A phenylalanine on a loop of the target stands out in this site, an aromatic ring set between an aspartate and a glutamine. The target is the XRE-family helix-turn-helix domain of a DNA-binding transcriptional regulator from Paracoccaceae, and its partner is an 89-residue minibinder. All structures and binding effects here are predicted by computation, not measured in a laboratory.

Target sequence: MDKPFADQASRILWHRALLQYTQDEYARRAGLKRAAINNYESGDFQIGLAAARALRKTYGLSLDFIYEGEVEALPMNLRKALLDKPIDR

Starting binder sequence: SIDFKKVGHDAFQYLLDEYASDNDEKMNEAMDEAIKLVRKLKKVEDKKEQRRIAREIVSIIEKAGVEGLLEFIEKKHGKKALEEVAAAN

Predicted structure:
Amino acid sequence: MDKPFADQASRILWHRALLQYTQDEYARRAGLKRAAINNYESGDFQIGLAAARALRKTYGLSLDFIYEGEVEALPMNLRKALLDKPIDR
Amino acid sequence: SIDFKKVGHDAFQYLLDEYASDNDEKMNEAMDEAIKLVRKLKKVEDKKEQRRIAREIVSIIEKAGVEGLLEFIEKKHGKKALEEVAAAN
């Protein structure tokens, strides 16, 4: 498999694109390194629990959405955003 | 036999899991250097070259001051894998 975590990567990238943040801005607001976000968005590496919890705390991204794509776990504003701008694979 | 591609990948994943929020400049440089080698390692089929690259990845991460990497490698990949990737130091 070229990108074993491509689904997780696409969801993180989708949300960052929704906010129109650079990787640096997105990471900094969550207390994460830009390099970490870049690597999570590559699909080569799974986002670690501490980093995923940071995204949840900062942005409201539920863990079930980040890891498993569970849309029903998202707050309403993000569910509406996903309906309006679906993740395109 | 030792899967050097997986050892190198897992070493970098360990760095991401443990240091995603660390602001240390040496850690940022290690992350940027090591990811280039992990990407290269994915494309290499020669086992001696895979071993050499995996050794370099581990060395970069260790020099940055990351603790616990060698114990992690031994637990996940065994003592022979540890000896092969730590011996260059």

That phenylalanine is target F45. In the starting design it is surrounded by H9, F12, Q13 and L16 from binder helix 1 and I35 from binder helix 2. Target K33, just ahead of a helix, meets A20 and D22 of the binder's connecting loop and M27, N28 and M31 of its helix 2. Salt bridges join binder D32 to target R34 and binder K42 to target D44. Each step makes a change to the incumbent, the best design so far, and is judged against it.

## Step 1: N28D

N28D, in binder helix 2, is predicted to be beneficial and is carried forward. The asparagine lies against target K33 and hydrogen bonds to it, while the aspartate stays alongside and forms a salt bridge. Since the two side chains have nearly the same shape, the gain probably comes from placing a negative charge beside the lysine.

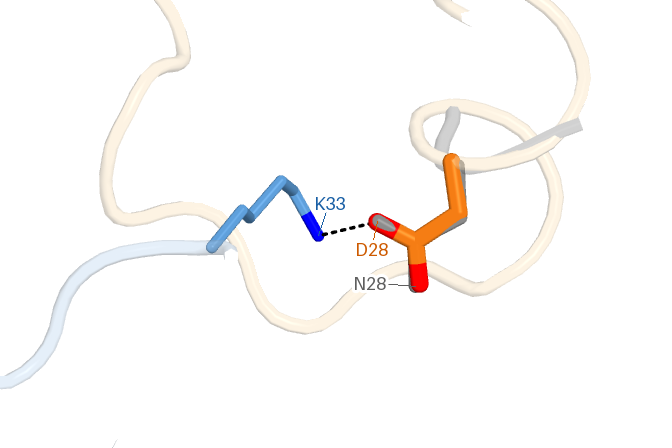
N28D beside target K33, with the old side chain in gray, the new one in orange and the target in blue. Dashes in these pictures mark polar contacts in a single prediction; the text counts only contacts that most of the models share.

## Step 2: D22S

With D22S in its loop, the binder is predicted to bind more tightly, and this design becomes the incumbent. Either residue hydrogen bonds to target K33 through its backbone. The differences lie nearby: binder Y19 settles against target K33, A35 and A36, while binder D28 loses its packing against K33 and binder M31 its packing against K33 and A35. Serine may let the loop sit more favorably.

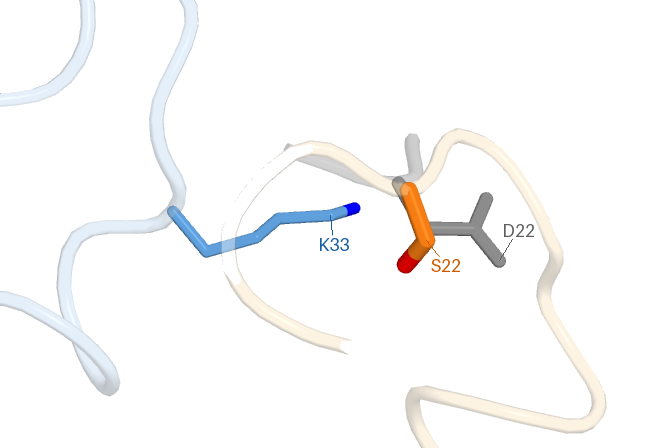
D22S, shown with target K33.

## Step 3: Y19M

Y19M, at the end of binder helix 1, is predicted to be deleterious, so tyrosine stays. Its ring covers target K33, A35 and A36, whereas methionine only grazes K33. Binder D28 gains contact with that lysine, and binder I35 replaces V38 against target F45, but these shifts apparently do not make up for the loss of a broad, flat side chain.

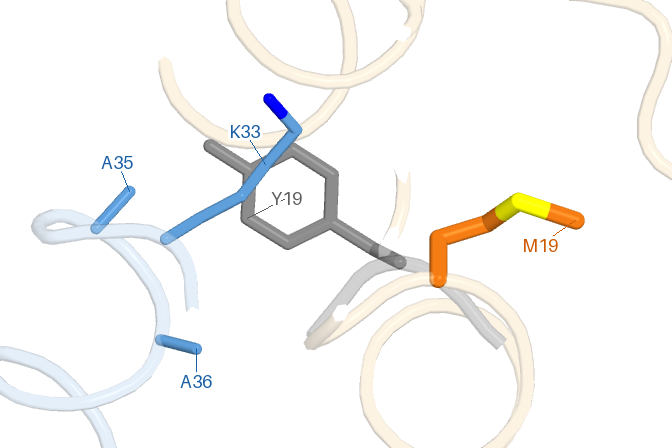
Y19M with target K33, A35 and A36.

## Step 4: N23K

The loop change N23K is predicted to be neutral and is not kept. The asparagine makes only marginal contact with target K33, and the lysine finds no lasting partner. A position so loosely involved seems able to take a positive charge at little cost.

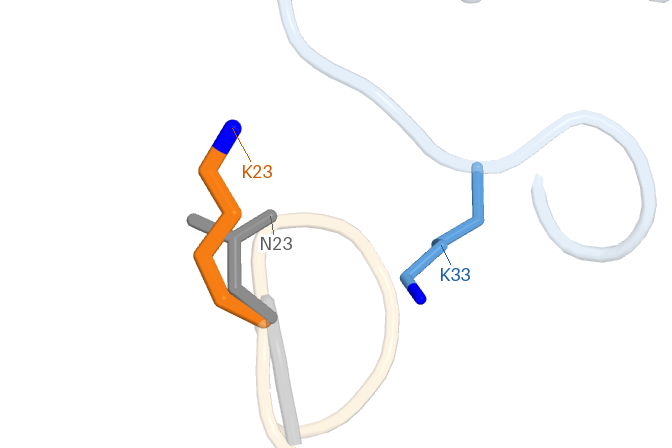
N23K near target K33.

## Step 5: Q13I

Q13I, in binder helix 1, is predicted to be strongly deleterious, and the incumbent stands. Glutamine both rests against target F45 and hydrogen bonds to the backbone of target Q46. Isoleucine keeps the ring contact but has no polar group to make the bond, and the binder shifts on the target. That bond plausibly helps to hold helix 1 in register.

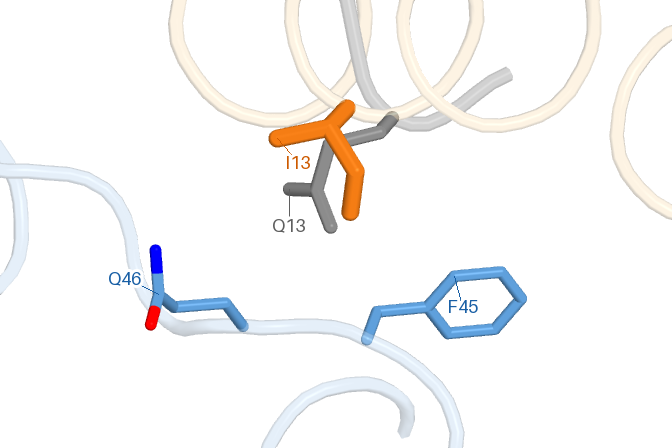
Q13I with target F45 and Q46.

## Step 6: L16F

The design carrying L16F in helix 1 is predicted to bind far more weakly and is set aside. Leucine and phenylalanine touch the same target residues, A36, N39, Y40 and F45, although binder Y19 loses its contact with A36 after the change. The contacts alone hardly explain so large a penalty. One possibility is that a larger, rigid ring fits poorly into a space that leucine already fills.

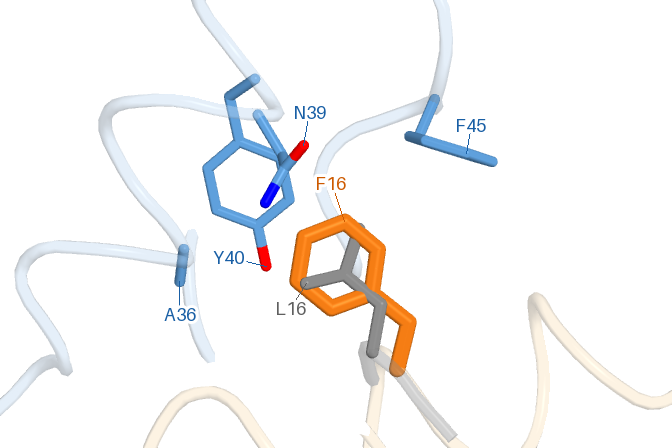
L16F among target A36, N39, Y40 and F45.

## Step 7: A20V

A20V, in the binder loop, is predicted to be highly deleterious, and alanine is retained. The main-chain hydrogen bond with target K33 survives, and valine adds contacts with target L32 and A51. Elsewhere, binder Y19 parts from target A36 and binder V38 from target F45. The added bulk may gain its local contacts at the expense of the wider fit.

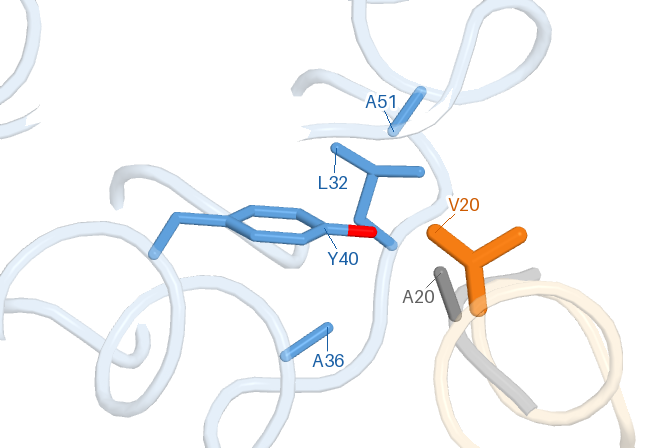
A20V with target L32, A36, Y40 and A51.

## Step 8: A20W

At the same position, A20W gives a design predicted to bind more weakly, which is also dropped. Tryptophan preserves the main-chain bond to target K33 and reaches target L32, A50 and A51, but the same binder Y19 and V38 contacts disappear. It costs less than valine does, so size cannot be the whole explanation. Valine's branching next to the backbone may be especially awkward here.

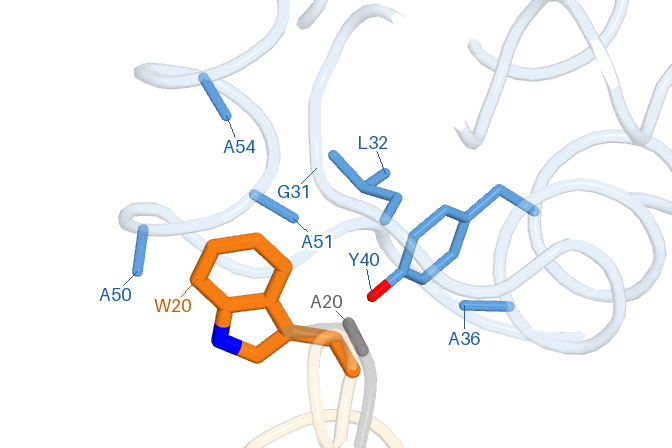
A20W with nearby target residues, including L32, A50 and A51.

## Step 9: F12V

F12V, in binder helix 1, is predicted to be beneficial and joins the incumbent. Valine still meets target F45, as the phenylalanine does. Binder I35 now lies against target N39 and F45, while binder V38 leaves F45 and binder K42 is no longer close to the like charge of target K3. A less bulky residue may let the helices settle better around the target's ring.

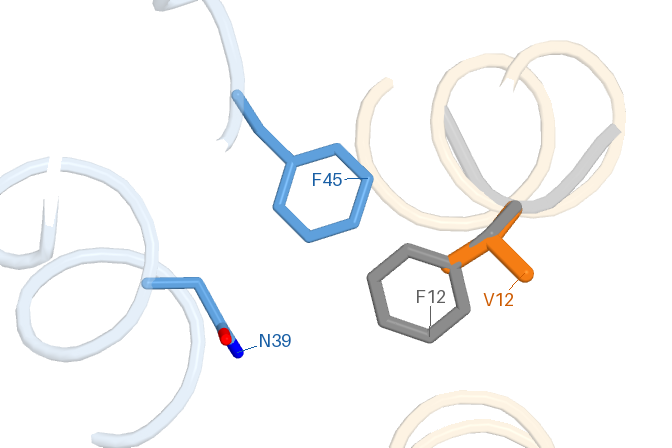
F12V beside target N39 and F45.

## Step 10: M31A

With M31A in helix 2, the binder is predicted to bind much more weakly, so methionine remains. It only brushes target N39 in the incumbent, and alanine makes no consistent contact, a difference that says little about the outcome. However, binder L16 loses target N39 and binder I35 loses target F45, even as binder R39 gains a hydrogen bond to N39 and a salt bridge to target D44. Methionine may be supporting the packing around it.

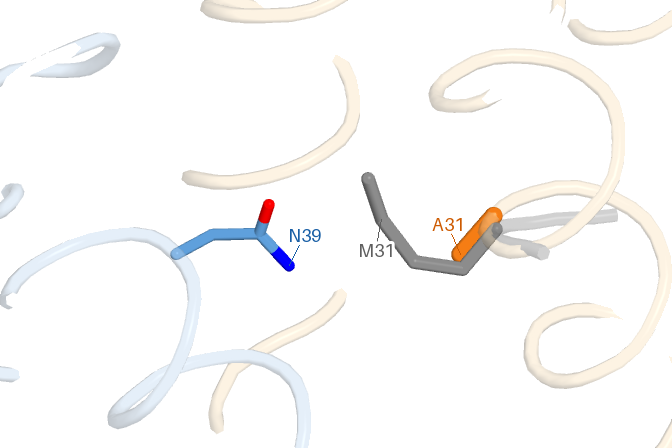
M31A near target N39.

## Step 11: K47E

The charge reversal K47E, in binder helix 3, is predicted to be neutral, leaving the incumbent unchanged. Neither lysine nor glutamate engages the target in a sustained way, which probably explains why the sign of the charge matters so little.

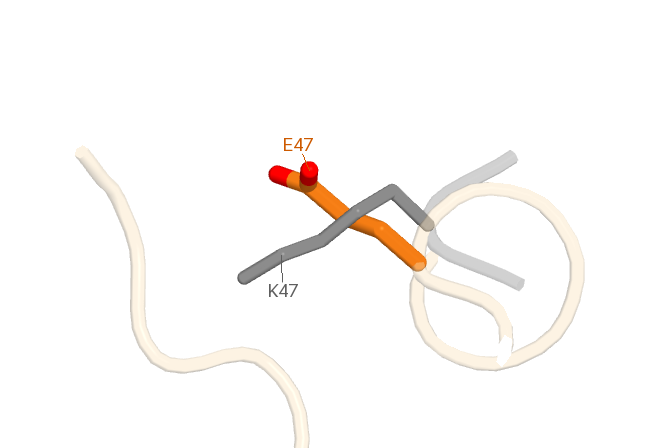
K47E, with no target residue close enough to be drawn.

## Step 12: I35G

I35G, in binder helix 2, is predicted to be strongly beneficial and is carried forward. Isoleucine presses against target N39 and F45, which glycine scarcely reaches. Meanwhile, binder D28 comes against target K33 and hydrogen bonds to the backbone of target R34 and A35, and binder Y19 gives up target K33, A35 and A36.

Glycine usually destabilizes a helix, but removing the side chain may allow helix 2 to sit closer to the target. That would help the aspartate reach the first turn of the target helix, where free backbone NH groups suit a carboxylate.

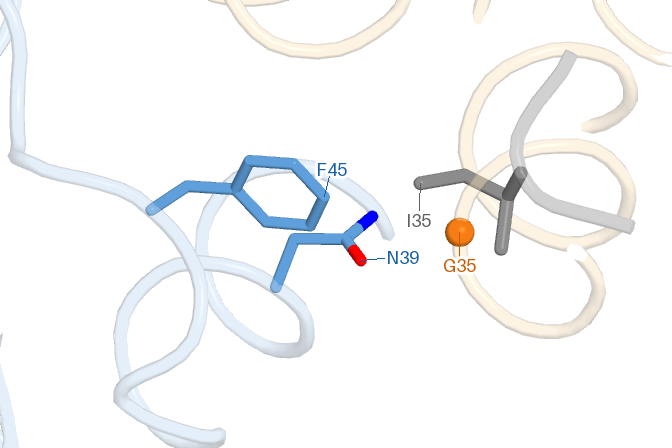
I35G with target N39 and F45.

## Step 13: H9F

H9F, in binder helix 1, is predicted to be deleterious and is not adopted. Histidine touches target F45 and hydrogen bonds to the backbone of target D44. Phenylalanine spreads across target M1, D44 and F45 but cannot form that bond. As at binder position 13, a polar link to the target backbone appears to be worth more than extra nonpolar surface.

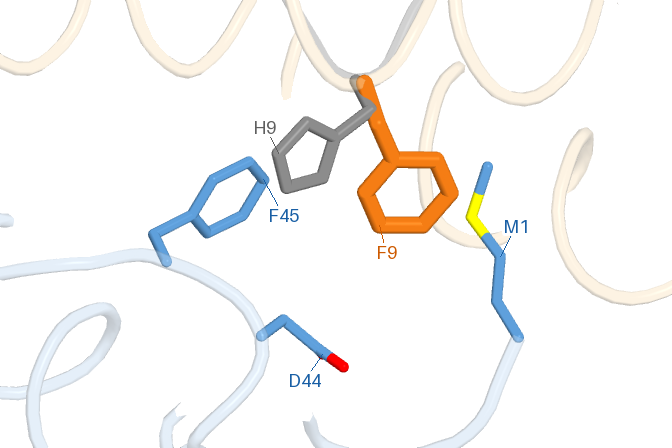
H9F with target M1, D44 and F45.

## Step 14: S21A

Predicted binding is essentially unchanged by S21A in the binder loop, and serine stays. Both residues merely skim target G31 and L32, suggesting that the hydroxyl contributes little to the interface.

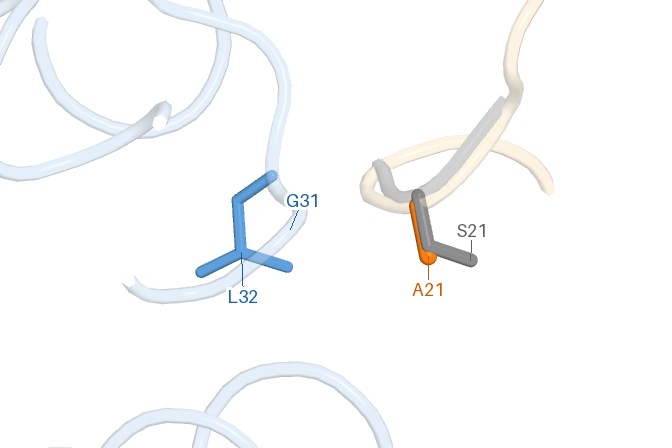
S21A next to target G31 and L32.

## Step 15: M31T

The helix 2 variant M31T is predicted to bind more weakly, so the incumbent holds. By now the methionine lies across target K33, A35 and A36, and its backbone hydrogen bonds to target N39. Threonine keeps all of this except the A36 contact, and both it and the backbone of binder Y19 gain hydrogen bonds to K33. Taken with M31A, this suggests that the position needs a long nonpolar side chain, which added polar contacts do not replace.

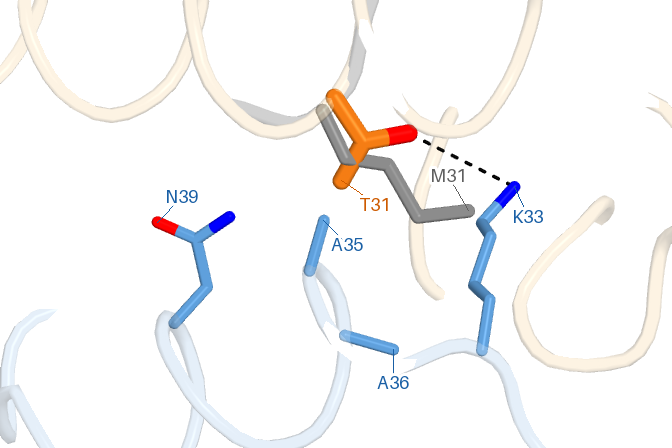
M31T with target K33, A35, A36 and N39.

## Step 16: G35A

G35A, in binder helix 2, is predicted to be neutral, and glycine is kept. The new methyl group turns a faint contact with target F45 into a definite one. Binder D24 gains a backbone hydrogen bond to target K33, while binder M31 loses its own to target N39. There seems to be room here for a methyl group, though isoleucine fits much less well.

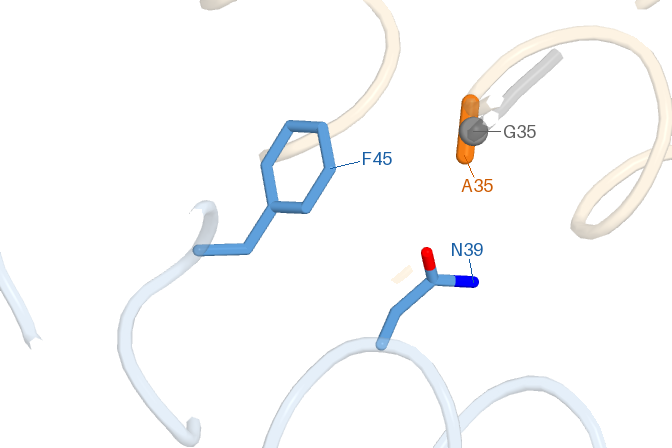
G35A beside target N39 and F45.

## Step 17: V12M

With V12M in helix 1, the binder is predicted to bind about as tightly as before, and valine remains. Both side chains rest on target F45, and an added salt bridge between binder D28 and target K33 brings no clear advantage. Since methionine is tolerated, the earlier drawback of phenylalanine may lie in its rigid bulk more than its length.

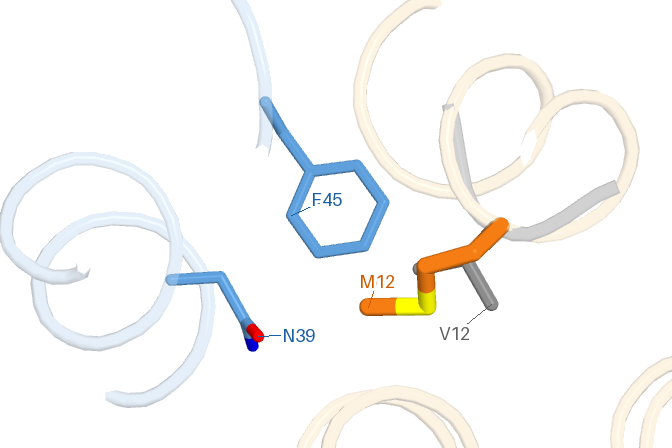
V12M with target N39 and F45.

## What the target wants

The best design overall carries F12V/D22S/N28D/I35G. It is predicted to bind far more tightly than the starting design, and its interface is modelled with confidence.

Final binder sequence: SIDFKKVGHDAVQYLLDEYASSNDEKMDEAMDEAGKLVRKLKKVEDKKEQRRIAREIVSIIEKAGVEGLLEFIEKKHGKKALEEVAAAN

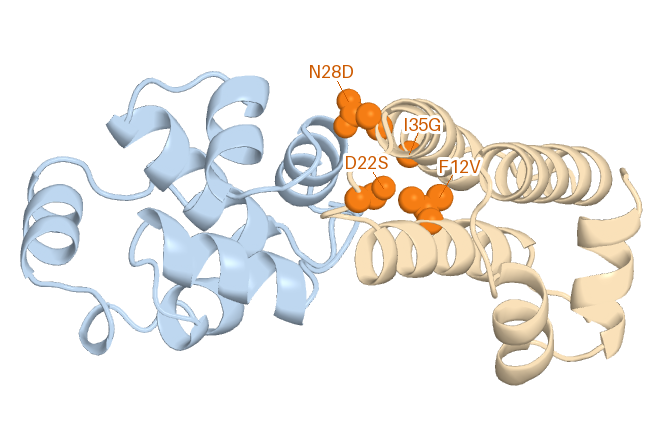
The final complex, with the target in pale blue, the binder in pale orange and the side chains that differ from the start as orange spheres.

Around target F45, the predictions favor side chains that combine packing with a hydrogen bond to the target backbone: binder H9 bonds to target D44, and binder Q13 to target Q46. Beside them, the binder does best with leucine at 16, a nonaromatic hydrophobic residue such as valine or methionine at 12, and glycine or alanine at 35.

Around target K33 and the helix that follows it, the predictions favor alanine at binder position 20 and serine at 22, both bonding to the lysine through their backbones, along with methionine at 31 and aspartate at 28. In the final model that aspartate hydrogen bonds to the backbone of target R34 and A35, and its salt bridge is with R34. Further salt bridges link binder D32 to target R34 and binder R39 and K42 to target D44, though no step tests them directly.

The predictions argue against purely nonpolar replacements at binder positions 9 and 13, extra bulk at 16 and 20, a large side chain at 35 and a short one at 31. Tyrosine is preferred to methionine at 19, although that comparison precedes the loss of its target contacts. The changes tried at 21, 23 and 47 make little difference. Added contact is an unreliable guide on this surface, where the largest predicted gain comes from removing a side chain.